Side-chain replacements in a minibinder against a heat shock protein 105 kDa-like target

A tyrosine lies at the heart of the site studied here, on a helix it shares with glutamates, lysines and a leucine. The target is heat shock protein 105 kDa-like from Sinocyclocheilus, possibly a single domain of it, and the binder is a 69-residue minibinder. All structures and effects on binding are computed, not measured, and reflect how a structure prediction model judges the interface.

Target sequence: MNKDILSKMIQQDCQEKERNNAKNAVEENVYYYKLKLEGLYQTFINAQNHQAFSELLNGTENWLYEEGADQDKQTYINKLEEIHKLGKPLQNRYQESIRRPKMFEELSAKIQSYMTIMEEYKNGRNSYCHINAMDMDKVRVCVEDTQVWMTNIKDSQDKRTPDQEPAIHSTQIEEKLQVRKD

Starting binder: MSKEFEGLSEERLAEVRREIYKMARLAVKSGRERLAEMAEEYYEYLAKEVGDDDPSEDFYELLSQLKNQ

This is the structural model for those sequences.
């Protein structure tokens, strides 16, 4: 067999796999979000957006059985992007609701660890006697400022419903953790 | 954090069950194991964590058809 013909046949086979994978992704995401909207994501979306997303999902399911049964790869990618436009913000709000408390817990633990060190310094523990009072006061101010920040931002976040844009993202908490690490 | 499907009416829960079966039938028809695994996970979650006791052996018999392909 001519190597150019074989290469073209392999390329055509690969393109058909990619097309089928894109179609399968649309189908899988339709059922995934249909179930998530009734399950874990339910409180993270308001009633209007829930109805709009449900209509998109039902419409996409019907489309897959009709005009969408045999389309090119890009058509399926575009349909998947429509679904993700509504689904990704919802998924992010859910994931942040889990990750945010964990990051706050880590920050609180680090603050407590420094508070313990400051108390040991105050009590004259030898392990910390080499740190001068000015440097320890800088640490105290930083810890206290971080506690105030954490309390204020937790209060702001607690006033929001799960379907609203968060007051803070977990990355901002990670940035505070990085500063404390240094 | 609430359990998945918590607080659903009987009608809504029946709809969830129907969607799981649709997913399973599609997986069998198309030979897609990943879709079958997702359907099974939800089916078992309903039975185990929600207490939605569907005694139908049809679900697992349906999925067994995939192994015969």
């Amino acid at each position: 067999m001519n190597k150019d013909i074989l290469s073209k046949m392999i390329q055509q086979d690969c393109q058909e796999k990619e097309r089928n994978n894109a179609k399968n992704a649309v189908e899988e995401n339709v059922y995934y979000y249909k179930l998530k909207l009734e399950g874990l994501y339910q409180t993270f979306i308001n009633a209007q957006n829930h109805q709009a997303f449900s209509e998109l999902l039902n419409g996409t399911e019907n489309w897959l059985y009709e005009e969408g049964a045999d389309q090119d790869k890009q058509t399926y990618i575009n349909k998947l992007e429509e679904i993700h436009k509504l689904g990704k913000p919802l998924q992010n709000r859910y994931q942040e609701s889990i990750r945010r408390p964990k990051m706050f817990e880590e920050l609180s633990a680090k603050i407590q660890s420094y508070m313990t060190i400051m108390e040991e310094y105050k009590n004259g523990r030898n392990s910390y006697c080499h740190i001068n009072a000015m440097d320890m006061d800088k640490v105290r101010v930083c810890v206290e400022d971080t506690q105030v920040w954490m309390t204020n931002i937790k209060d702001s976040q607690d006033k929001r419903t799960p379907d609203q844009e968060p007051a803070i993202h977990s990355t901002q908490i990670e940035e505070k953790l990085q500063v404390r690490k240094d | 954090m609430s359990k998945e499907f918590e607080g659903l009416s009987e009608e809504r829960l029946a709809e969830v069950r129907r969607e799981i079966y649709k997913m399973a039938r599609l997986a069998v028809k198309s030979g897609r194991e990943r879709l079958a695994e997702m359907a099974e996970e939800y089916y078992e979650y309903l039975a185990k964590e929600v207490g939605d006791d569907d005694p139908s052996e049809d679900f697992y018999e349906l999925l067994s058809q995939l192994k015969n392909q």

That tyrosine is target Y31. Its helix presents N24, E27 and E28 toward one end and K34, L35, K36 and E38 toward the other, followed by a loop at G39 and L40. Target E61, L64 and Y65 flank the site. Each variant is made from the running best, initially the starting binder, and compared with it.

The first replacement, E4K, alters a binder loop glutamate that forms a salt bridge with target K36 and rests against G39 and L40. If it is applied, binding is predicted to go down sharply. The binder can no longer be placed reliably, probably because an attraction to K36 becomes a repulsion between two lysines.

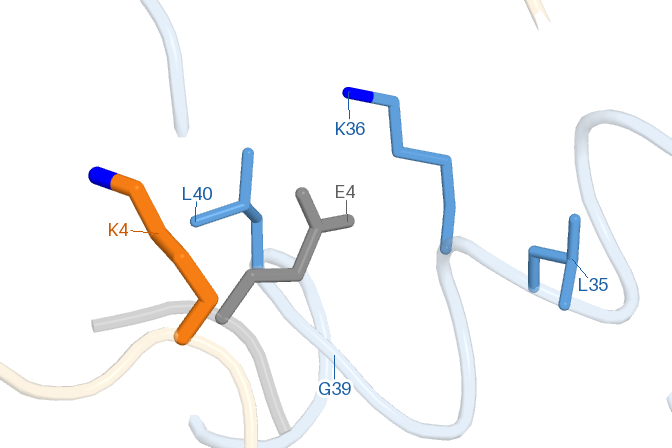
Binder E4K with target L35, K36, G39 and L40, showing the old side chain in gray, the new one in orange and target residues in blue. These views use one predicted model apiece and draw its polar contacts as dashes; the text follows the consensus of the predictions, so the two can differ.

I20S replaces an isoleucine in the binder's first helix that touches target L35. The result is likely a far poorer binder than the running best. No dependable bound arrangement emerges, which suggests that a small polar serine cannot supply the nonpolar packing needed near L35 or within the binder.

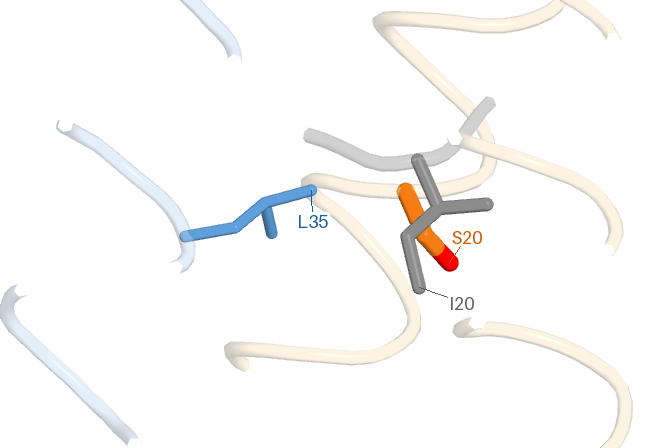
Binder I20S with target L35.

F5T changes a binder loop phenylalanine that lies against target E38 and G39. Its predicted effect is to reduce binding. Threonine makes no lasting target contact, and binder E4 loses its salt bridge with target K36 and its contacts with G39 and L40. The ring may therefore hold this stretch of loop in place.

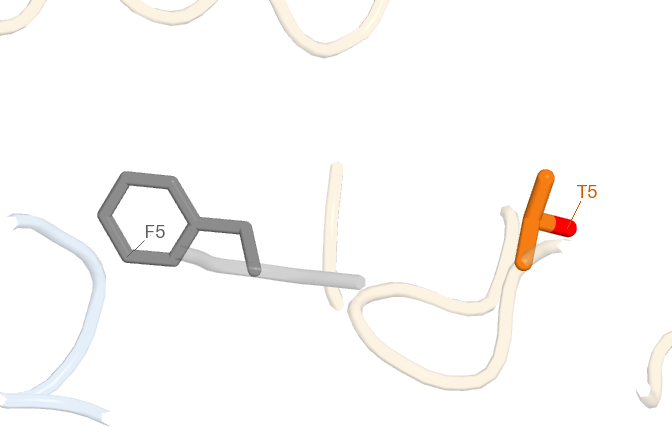
Binder F5T, with the old binder laid onto the new pose and no target residue close enough to draw.

A36I enlarges an alanine in the binder's second helix that has no persistent contact with the target. With this replacement, binding is predicted to go up greatly, and the variant becomes the running best. Isoleucine makes no lasting target contact either, but the interface shifts around it. Binder L35 now meets target E27, binder M38 meets target E28, and binder E4 settles against target K36. Binder E19 loses its close approach to the like-charged target E61, while binder F5 and I20 lose contact with target E38 and L35, respectively. The benefit appears indirect, perhaps arising from fuller internal packing that adjusts the binder's helices.

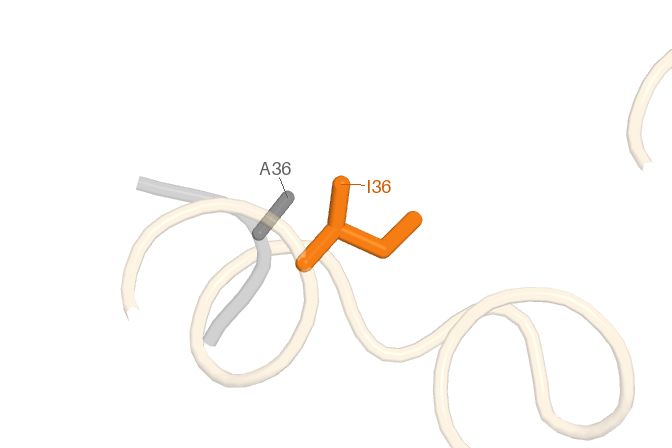
Binder A36I, with no target residue close enough to draw.

With A36I carried forward, Y42I replaces a tyrosine in the binder's second helix that leans on target L35. This is likely a much poorer binder than the running best. Its position on the target becomes uncertain, possibly because isoleucine, although hydrophobic, lacks the reach and broad face of the ring.

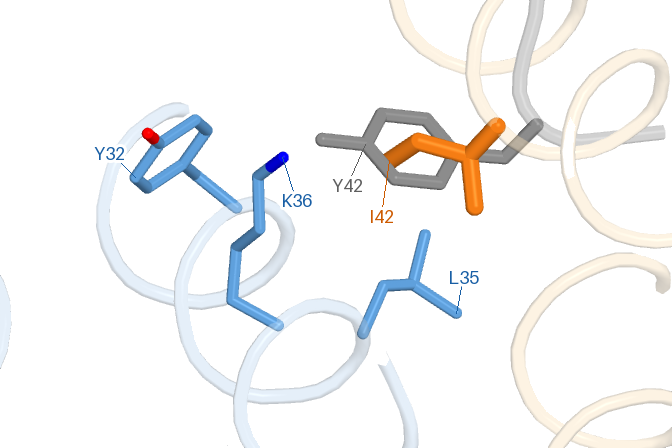
Binder Y42I with target Y32, L35 and K36.

R32N shortens a binder loop arginine that hydrogen-bonds to target N24 and forms a salt bridge with E27. What it does to modelled binding is improve it, and this variant becomes the running best. Asparagine hydrogen-bonds to the backbone of target N24 and to E27 and E28, and it nestles against N24 and E28. Elsewhere, binder F5 gains contact with target L35 and E38, and binder E19 with target K34, while binder M38 leaves target E28. A compact set of hydrogen bonds seems to suit this polar patch better than a salt bridge from a long, flexible side chain.

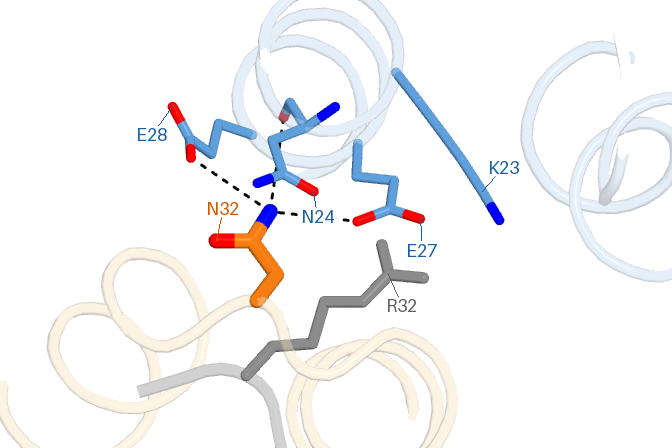
Binder R32N with target K23, N24, E27 and E28.

In the design carrying A36I and R32N, S30F replaces a first-helix serine that hydrogen-bonds to target E27. If it is applied, binding is expected to stay roughly flat. Phenylalanine touches target K23, E27, L64, Y65 and A69, but the hydrogen bond disappears, as does the contact between binder K22 and target Y31. These changes may cancel, and serine is retained.

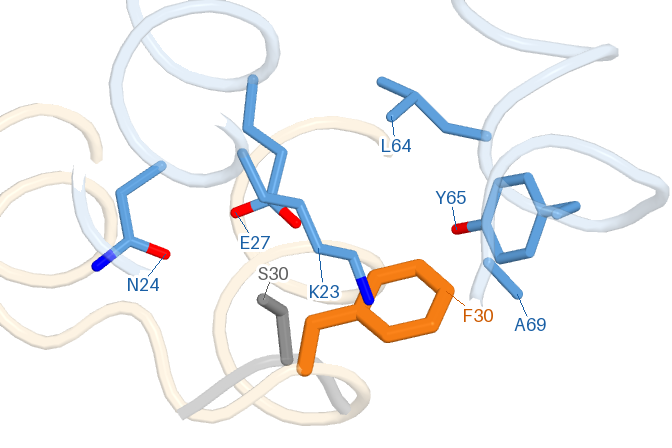
Binder S30F with target K23, N24, E27, L64, Y65 and A69.

L26M alters a leucine in the binder's first helix that contacts target E27, Y31 and Y65 and makes a backbone hydrogen bond to Y65. The variant is likely on par with the running best and is not adopted. Methionine keeps those neighbors and adds target L64, but the hydrogen bond is absent. Either nonpolar side chain apparently covers this surface adequately.

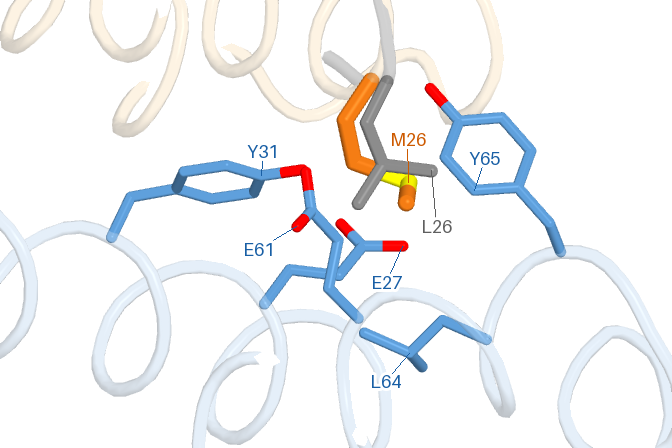
Binder L26M with target E27, Y31, E61, L64 and Y65.

S2D puts a negative charge in place of a binder loop serine that only grazes target L40. It does essentially nothing to predicted binding, and serine stays. Aspartate has no stable target partner, so the position seems peripheral. Binder M23 and M38 gain contact with target L35 and E28, respectively, while binder F5 and E19 lose packing against target E38 and K34.

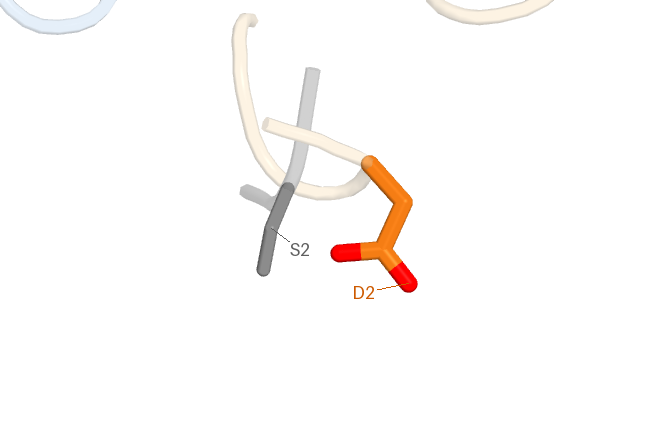
Binder S2D, with no target residue close enough to draw.

E4D shortens the binder glutamate that now touches target K36, G39 and L40, with a salt bridge to K36 and a hydrogen bond to the L40 backbone. With this change, binding is predicted to hold about level, so glutamate is kept. Aspartate preserves both polar interactions and the L40 contact but gives up the other packing. Taken with E4K, this suggests that charge matters more than length here.

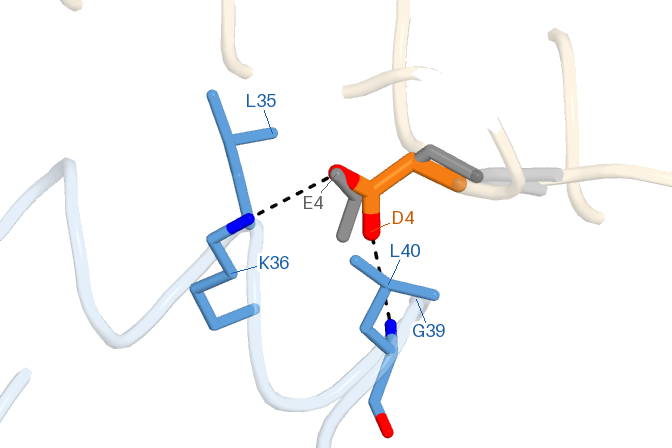
Binder E4D with target L35, K36, G39 and L40.

K22V replaces a lysine in the binder's first helix that lies along target Y31 and forms a salt bridge with E61, close to the like-charged K34. The variant is likely a far poorer binder than the running best. It yields no trustworthy placement on the target. Valine would relieve any repulsion from K34, but it cannot pair with E61, may not reach Y31 and is less suited to a helix, any of which could explain the loss.

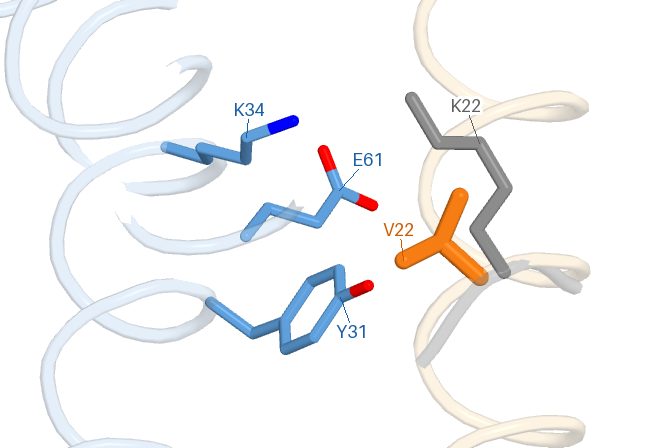
Binder K22V laid onto the earlier design's pose, with target Y31, K34 and E61.

R34H changes an arginine in the binder's second helix that both touches target E28 and forms a salt bridge with it. The computed effect on binding is negligible, and arginine remains. Histidine keeps the contact without the salt bridge, implying that this charge pair contributes little.

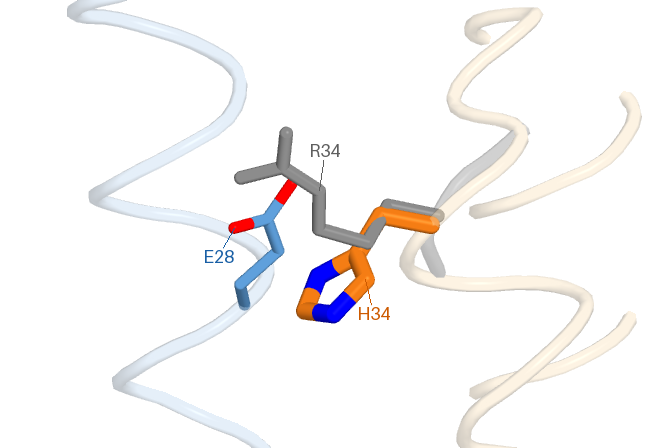
Binder R34H with target E28.

K3L removes the charge of a binder loop lysine that just brushes target L40. If it is applied, binding is expected to stay about the same, and the variant is set aside. Leucine is also only marginally in contact, probably too loosely to gain from its nonpolar character.

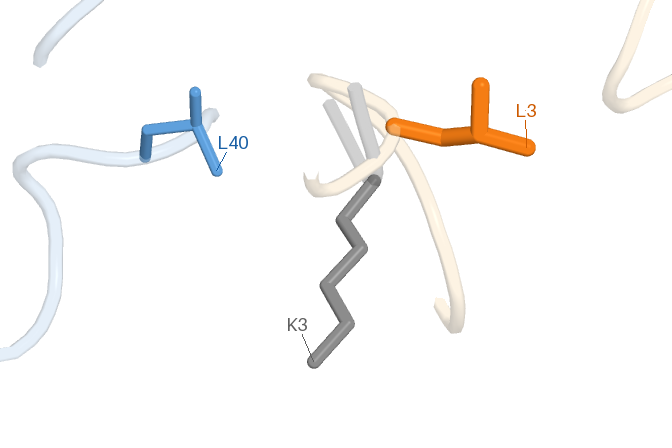
Binder K3L with target L40.

K3R replaces the same binder lysine at the edge of target L40 while keeping its charge. This variant is likely comparable to the running best and is not carried forward. Arginine likewise only skims L40, consistent with a position that has little role at the interface.

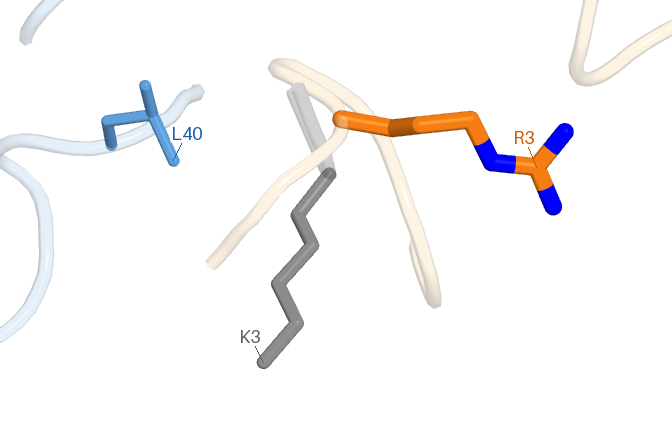
Binder K3R with target L40.

F5W enlarges the binder ring that now rests against target L35, E38 and G39. It makes essentially no difference to predicted binding, and phenylalanine stays. Tryptophan touches target L35 and E38 and hydrogen-bonds to the L35 backbone. Binder K22 and M38 lose contact with target Y31, and M38 gains target E28. Alongside F5T, this suggests that the position needs a large side chain and accepts either ring.

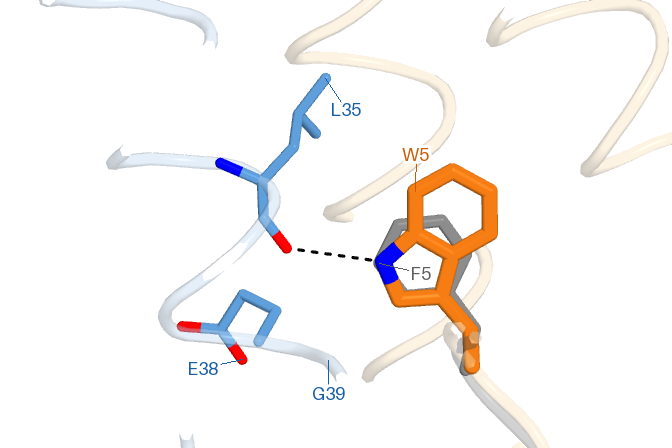
Binder F5W with target L35, E38 and G39.

The best design overall carries A36I and R32N. Its interface is modelled with confidence, and it is predicted to bind far better than the starting binder.

Final binder: MSKEFEGLSEERLAEVRREIYKMARLAVKSGNERLIEMAEEYYEYLAKEVGDDDPSEDFYELLSQLKNQ

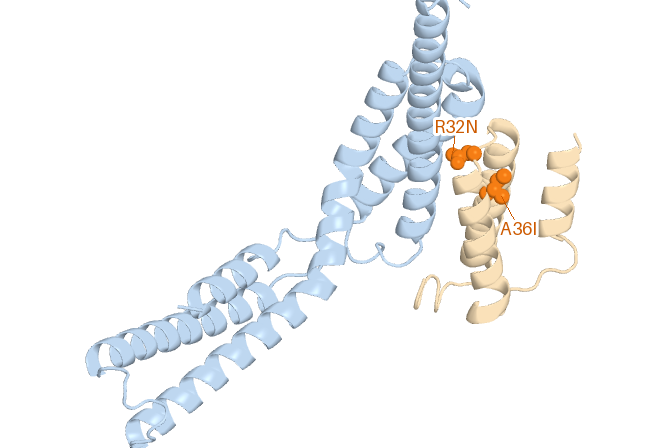
The whole final complex, with the target in pale blue, the binder in pale orange and the side chains changed by A36I and R32N as orange spheres.

The predictions favor a binder that covers target Y31 and L35 with nonpolar surface and pairs with the surrounding polar groups. Binder position 4 calls for an acidic side chain facing target K36, supported by an aromatic ring at position 5. Binder I20 and Y42 are best kept beside target L35, as is binder K22, which spans target Y31 and E61. Leucine or methionine serves at binder position 26. Asparagine is preferred to arginine at position 32, opposite target N24, E27 and E28, and isoleucine to alanine at binder position 36, apparently as internal support.

Binder positions 2, 3, 30 and 34 tolerate the replacements tried, but added contacts alone do not ensure better predicted binding. The changes the predictions disfavor in the binder are a positive charge at position 4, small polar side chains at 5 or 20, and shorter branched side chains at 22 or 42.